The target is a heat-shock protein from Gammaproteobacteria, or possibly one domain of it. Its binding site is made of loops and strands from two separate stretches of the chain.

Target sequence: MISYFGPVWAGGQQVDLSHLEPFTLIIQSEKVGKPLRASVTFTNHCFSAKYGEIPHPDGDAVLWDGSKMRTFCPTRYGLSHNLPDVIRSLPDKKVILAAHETTWIYTLTIENPSGPYHLFLTVKRSPKEKRNWQDIDVIVESAYPETRNAPTTTGSWRPFVLVCGEAYLSNPKKPKKRRR

Starting design, a 74-residue minibinder: EFEPISKEEFIEILKEKGLDYSNVQNMGIFKDKDGKYLLYFSIRDKEDGNKVYAYYKEFKSREEVEEFLRKFLK

Predicted starting complex, target first:
Amino acid sequence: MISYFGPVWAGGQQVDLSHLEPFTLIIQSEKVGKPLRASVTFTNHCFSAKYGEIPHPDGDAVLWDGSKMRTFCPTRYGLSHNLPDVIRSLPDKKVILAAHETTWIYTLTIENPSGPYHLFLTVKRSPKEKRNWQDIDVIVESAYPETRNAPTTTGSWRPFVLVCGEAYLSNPKKPKKRRR
Amino acid sequence: EFEPISKEEFIEILKEKGLDYSNVQNMGIFKDKDGKYLLYFSIRDKEDGNKVYAYYKEFKSREEVEEFLRKFLK
Repeated sequence: MISYFGPVWAGGQQVDLSHLEPFTLIIQSEKVGKPLRASVTFTNHCFSAKYGEIPHPDGDAVLWDGSKMRTFCPTRYGLSHNLPDVIRSLPDKKVILAAHETTWIYTLTIENPSGPYHLFLTVKRSPKEKRNWQDIDVIVESAYPETRNAPTTTGSWRPFVLVCGEAYLSNPKKPKKRRR
Repeated sequence: EFEPISKEEFIEILKEKGLDYSNVQNMGIFKDKDGKYLLYFSIRDKEDGNKVYAYYKEFKSREEVEEFLRKFLK
């Protein structure tokens, strides 16, 4: 009984994260000419905040993102229950490229009655060893309600389905450094 | 009967320098009235990021927890 995130203890109990288990989303790609099997995964940013950004209650477990500690966030957790449905709706939506640390990441904002909900996504070709059962990776890198710091975006809004097709057709590639 | 340790004690244990938490998903530390500790943690597989292993381990003292973490997390 080992879940994708493992046990998470908060508020004096083990938190139910079953709604965030990985799943497959089928993307109908005209660009590729076939359906694509997208493996959807979530990070713990979808239900946690940076340690120190919110109070860490006594008794709560510590979560990690690499070497960075994180605190379970009840607000993000509550909103995360809608994430699977939002992700399943992405084929009808557009995304825009945002600068995020050292990577290119796609973003969109979902308007909820409780306010804006921002999603940040990586879309890439699946590694060769997984291609027997999946075609692309869709990683929900984070999802959280409105903050004062809007992401810096570039380019135009693009259909999510097109982004998926482009990711499928890309060759596995080495990280690009500064261009000469 | 194990109860969670205070945040202050938890952070004191985690401040040990040189520990590599990069594969740790989460960790909880509990203590009973007899001074025994229970460490609960999970590790994500370095090769297959979809695999997670969860463990618990009892220790007789805080020093034993710290020694375990030094060995397990380098």

One side of the site includes target Ile2 to Pro7, Trp9 and Gln14; the other includes Tyr51 and His56 to Trp64. All structures and outcomes here are computed predictions, untested by experiment.

Trial 1 changes binder proline 4 to methionine, lysine 7 to proline and methionine 27 to leucine, which together greatly decrease predicted affinity. Originally, loop residue Pro4 rests on target Gly59, Lys7 in the first helix meets target His56 and Asp58, and Met27 in the first strand lies against target Trp64. The variant has no reliable bound pose. Proline may disrupt the backbone hydrogen bond from Lys7 to Asp58, but no single substitution can be blamed.

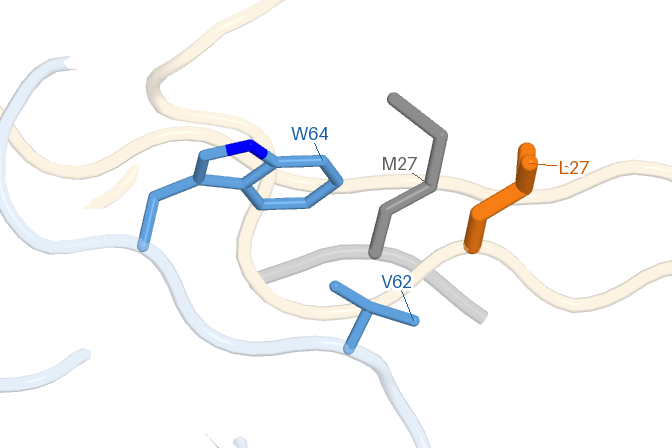
Methionine 27 to leucine, overlaid on the earlier pose, with the old side chain gray, the new one orange, and target Val62 and Trp64 blue. In every panel, a dashed line is a polar contact in that particular model; only those that persist from model to model count as bonds in the text.

Trial 2 changes methionine 27 to alanine alone, and the computed outcome is strongly negative for binding relative to the starting design. The backbone hydrogen bond with target Val62 survives, but the contact with target Trp64 goes. With these neighbours, a methyl group apparently leaves unfilled space beside the indole ring.

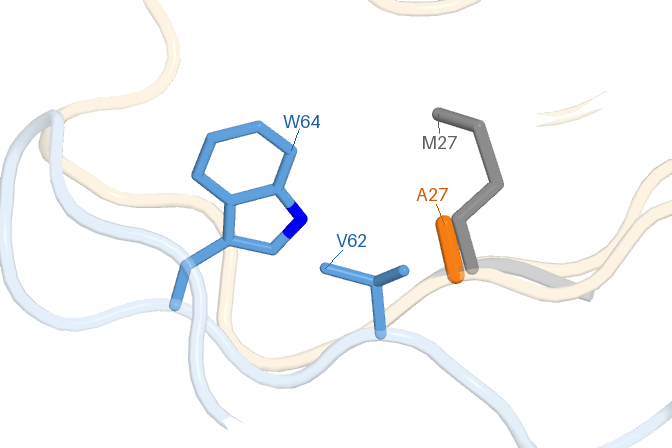
Methionine 27 to alanine, beside target Val62 and Trp64.

In trial 3, changing lysine 7 to isoleucine, serine 22 to glutamine and serine 42 to glutamate appears to impair modelled binding severely. Lys7 had engaged target His56 and Asp58, loop residue Ser22 had grazed target Gly66, and Ser42 in the second strand had brushed target Phe5, Gly6 and Pro7. No dependable complex emerges. A charge near those nonpolar residues could be costly, though the effects cannot be separated. The starting design stays.

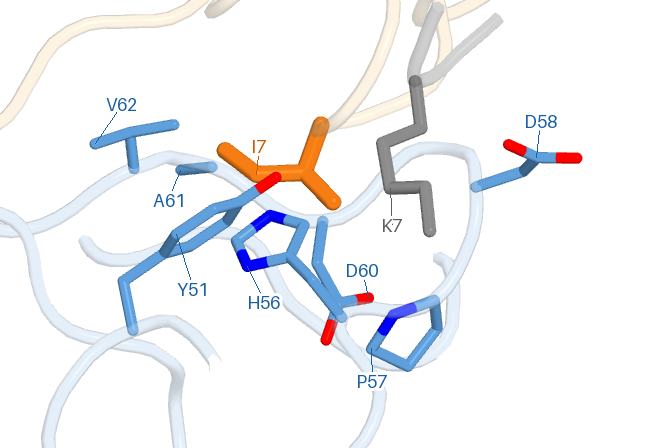
Lysine 7 to isoleucine, overlaid on the earlier pose near target Tyr51, His56 and Asp58.

In trial 4, the binder bearing phenylalanine 10 to leucine, valine 24 to methionine and methionine 27 to alanine is predicted to stick better than the starting design. In the first helix, Leu10 keeps the contact with target Val62 but drops Ala61. Loop residue Met24 meets target Trp64, as valine did, and Ala27 retains the backbone bond to Val62. Since Ala27 alone is harmful, one or both companions must compensate; perhaps the longer Met24 replaces the cover that Met27 gave Trp64. All three substitutions carry forward.

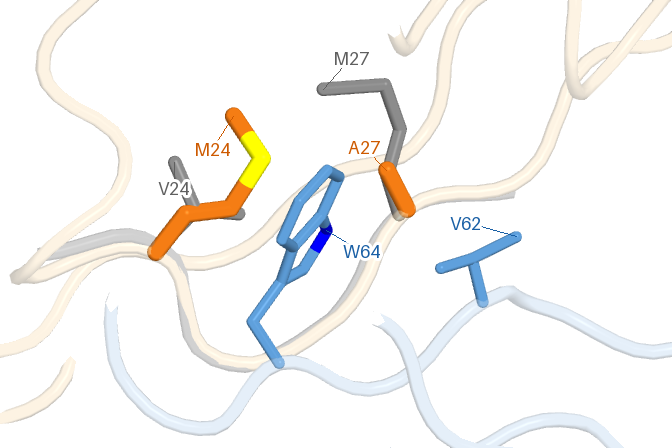
Methionine 27 to alanine and valine 24 to methionine, with target Val62 and Trp64.

Trial 5 changes asparagine 26 to serine, giving what is predicted to be a better binder than the best design so far. This first-strand position keeps its hydrogen bond to the backbone of target Pro7 and stops touching target Leu63. A small hydroxyl evidently suffices for the bond, but the contacts do not explain the gain. Ser26 is kept.

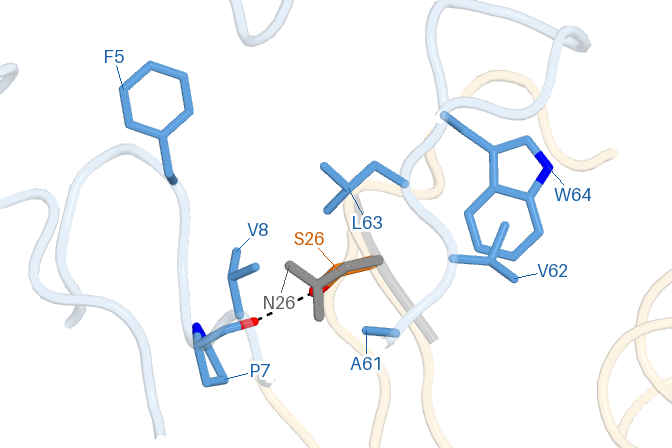
Asparagine 26 to serine, among target Phe5, Pro7 and Leu63.

Trial 6, tyrosine 21 to phenylalanine, is computed to underperform the best design so far by a wide margin. Binder Tyr21 reaches from a loop to target Trp64, whereas phenylalanine makes no lasting contact with the target. The two differ only by a hydroxyl, which may help hold the ring or its loop in place.

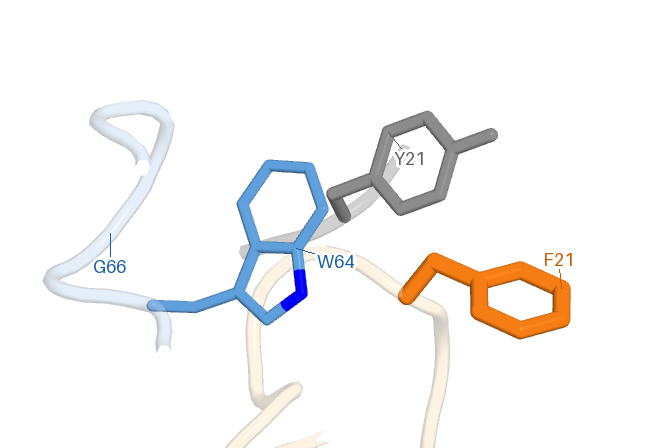
Tyrosine 21 to phenylalanine, near target Trp64 and Gly66.

In trial 7, changing binder serine 42 to threonine sharply decreases predicted affinity. Serine only skims target Phe5 and Pro7, yet the variant cannot be placed on the target with confidence. Such light contacts do not explain the loss, although the position may be sensitive to exact side-chain shape.

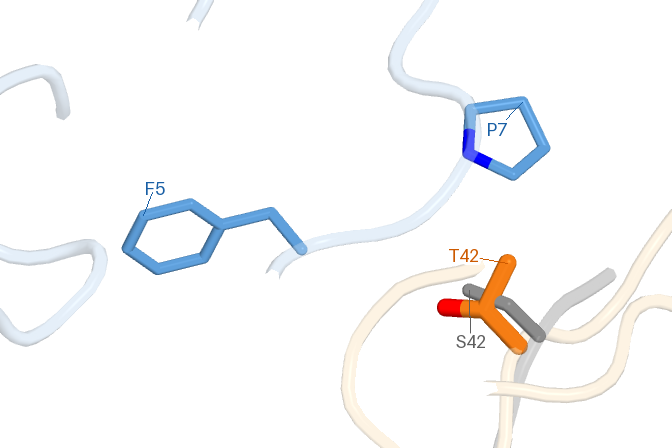
Serine 42 to threonine, beside target Phe5 and Pro7.

Trial 8 sets alanine 54 to methionine against the best design so far, with a strongly negative computed outcome for binding. Ala54, in the binder's third strand, sits against target Pro7, and with methionine the pose becomes uncertain. A methyl group probably allows a close approach to the proline ring that a long side chain obstructs.

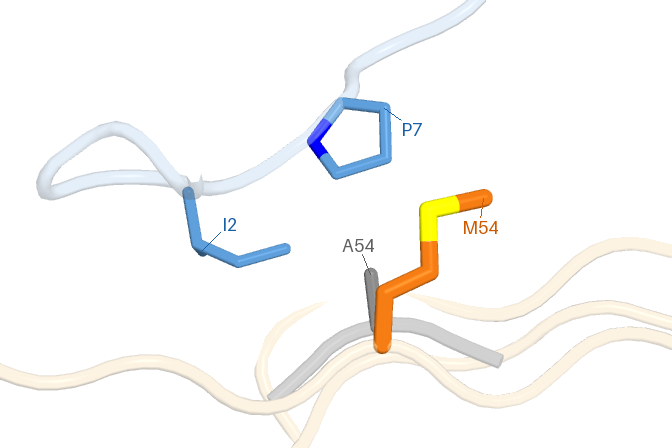
Alanine 54 to methionine, with target Ile2 and Pro7.

In trial 9, changing serine 26 to threonine, arginine 44 to serine and tyrosine 56 to glycine appears to weaken predicted binding greatly. Beforehand, Ser26 bonds to the backbone of target Pro7, second-strand Arg44 lies along target Tyr4 and bonds to its backbone, and third-strand Tyr56 lightly touches target Pro7 and Gln14. Afterwards there is no trustworthy pose. Losing arginine's reach or loosening a strand with glycine could each contribute.

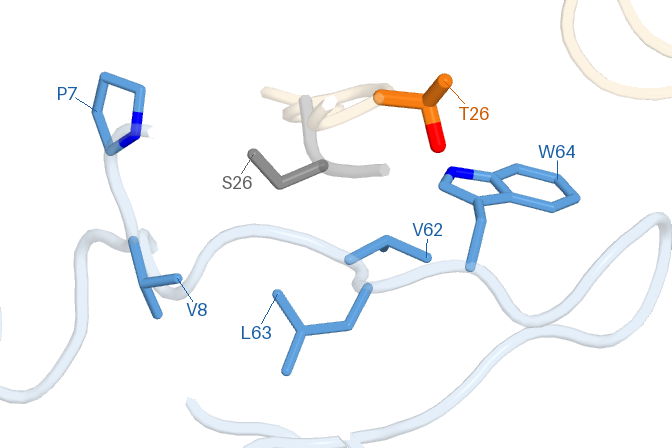
Serine 26 to threonine, near target Pro7, Val8 and Leu63.

In trial 10, the binder bearing phenylalanine 30 to leucine is expected to stick far worse than the best design so far. Phe30, in the first strand, leans on target Trp9, and the leucine variant finds no well-defined placement. Hydrophobicity alone seems insufficient here, suggesting that a flat aromatic ring suits the tryptophan.

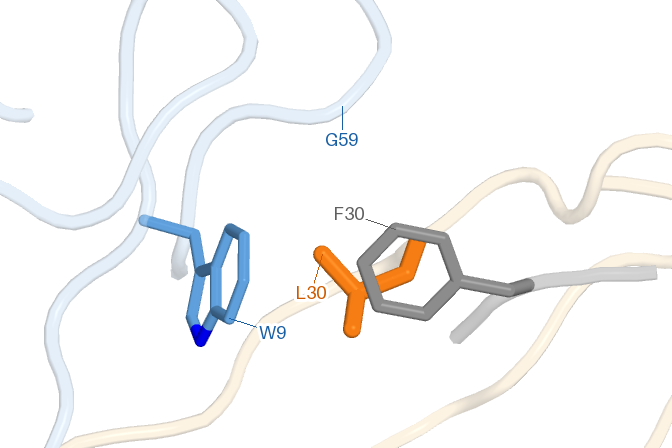
Phenylalanine 30 to leucine, beside target Trp9 and Gly59.

Trial 11, phenylalanine 30 to proline, yields what is predicted to be a much poorer binder than the best design so far. The ring that met target Trp9 is again removed, and the complex is again uncertain. Proline may also distort the binder's strand.

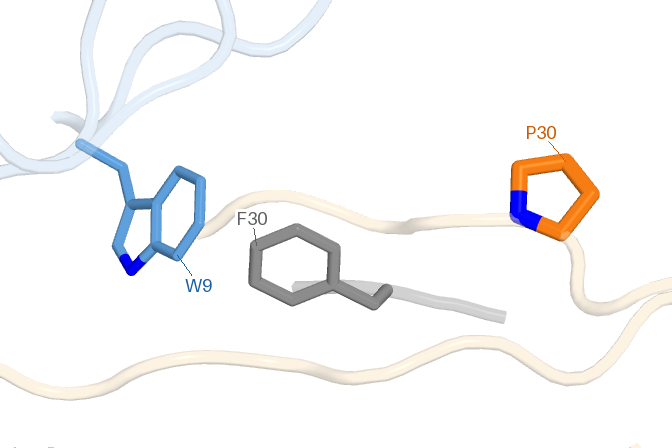
Phenylalanine 30 to proline, overlaid on the earlier pose beside target Trp9.

Trial 12, glutamine 25 to proline, replaced here by its place in sequence, is described below; trial 12 itself changes serine 42 to alanine and falls far behind the best design so far in predicted binding. Serine's faint contacts with target Phe5 and Pro7 give way to an unreliable pose. Crowding cannot account for the smaller alanine, so the position may need both a hydroxyl and an unbranched shape.

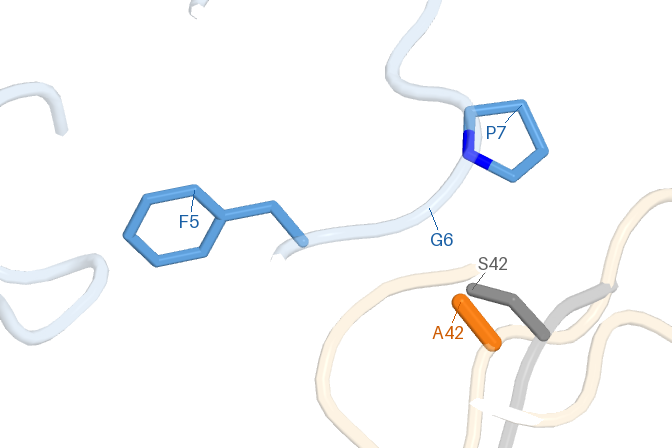
Serine 42 to alanine, with target Phe5, Gly6 and Pro7.

In trial 13, changing binder glutamine 25 to proline greatly lowers predicted affinity. Gln25, in the first strand, makes a backbone-to-backbone hydrogen bond with target Trp64, and the variant has no convincing bound arrangement. Proline lacks an amide hydrogen and restricts the backbone, so it probably disrupts the pairing of binder and target strands.

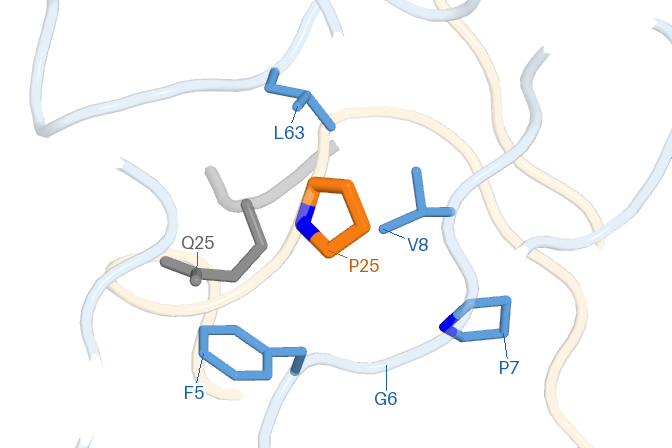
Glutamine 25 to proline, near target Phe5, Pro7 and Leu63.

Trial 14 compares alanine 27 to valine with the best design so far, and the computed outcome is negative for binding. In the current design, Ala27 touches target Trp64 as well as bonding to the backbone of target Val62. Valine keeps only the bond, and binder Tyr40 loses its hydrogen bond to the backbone of target Trp9. The branched side chain may shift how the strands sit.

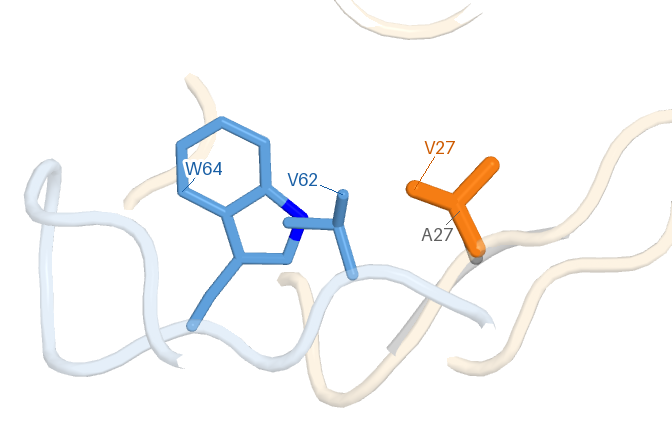
Alanine 27 to valine, beside target Val62 and Trp64.

In trial 15, glycine 28 to isoleucine appears to improve modelled binding. Glycine at this first-strand position has no persistent target contact, while isoleucine nestles against target Trp9, Gly59 and Ala61. Binder Ser42 also settles onto target Pro7, although the Tyr40 bond to the Trp9 backbone is lost. Filling a nonpolar space between the two sides of the site probably outweighs that loss. Ile28 carries forward.

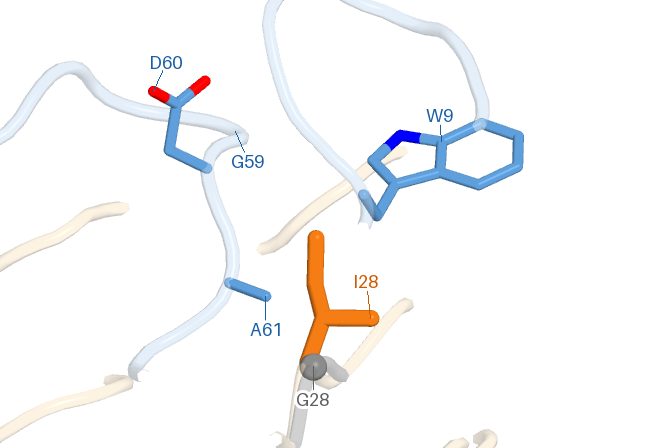
Glycine 28 to isoleucine, among target Trp9, Gly59 and Ala61.

In trial 16, the binder bearing lysine 7 to serine, glutamate 16 to glutamine and serine 26 to asparagine is predicted to stick about as well as the best design so far. Ser7 adds hydrogen bonds to target Asp58 and the His56 backbone but gives up lysine's packing against Asp58. Loop position 16 makes no steady contact either way. Asn26 keeps the bond to target Pro7, adds one to the Phe5 backbone and touches Leu63. Meanwhile, binder Tyr40 and Ser42 lose their packing against Pro7, so gains and losses may cancel. These substitutions are not kept.

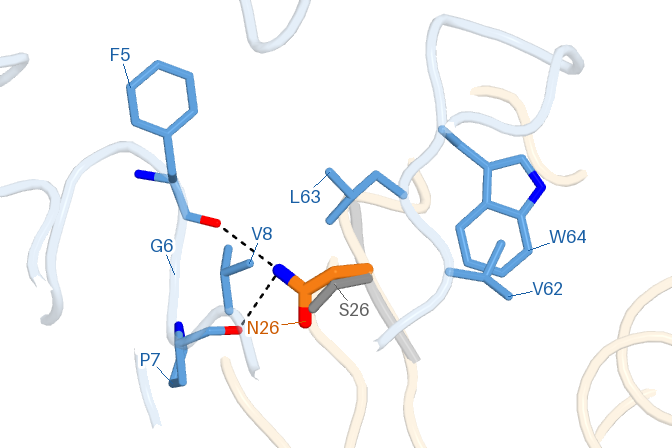
Serine 26 to asparagine, with target Phe5, Pro7 and Leu63.

The best design overall comes from trial 15. It carries Leu10, Met24, Ser26, Ala27 and Ile28, has a confidently modelled interface, and is predicted to bind far better than the starting design.

Final sequence: EFEPISKEELIEILKEKGLDYSNMQSAIIFKDKDGKYLLYFSIRDKEDGNKVYAYYKEFKSREEVEEFLRKFLK

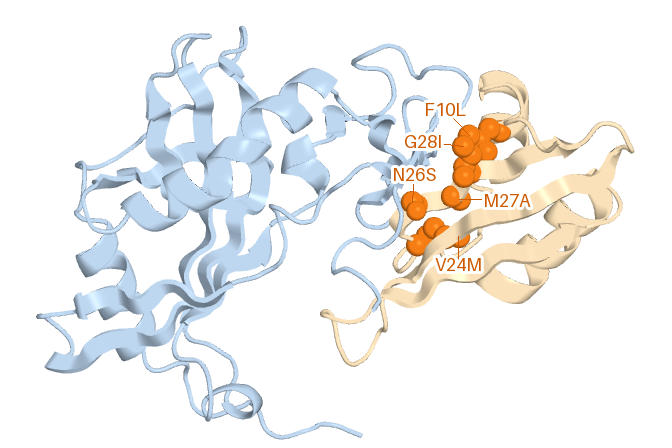
The whole final complex, with the target pale blue, the binder pale orange and side chains that differ from the start as orange spheres.

The predictions favor a binder whose first strand pairs with target Trp64 and Val62 through the backbones of positions 25 and 27, with binder Leu10, Leu14, Tyr21 and Met24 covering those target side chains. Alanine suits position 27 when Leu10 and Met24 accompany it. Target Trp9 is best served by a hydrophobic isoleucine at 28 and an aromatic ring at 30. Around target Pro7, the predictions favor small binder residues, Ser26, Ser42 and Ala54, alongside Tyr40. Binder Lys7 and Arg44 extend the interface to target Asp58 and Tyr4, though neither is tested alone.

The substitutions to avoid, by these predictions, are proline in the pairing strand, valine at 27, leucine at 30, a long side chain at 54, and even conservative replacements of Tyr21 or Ser42.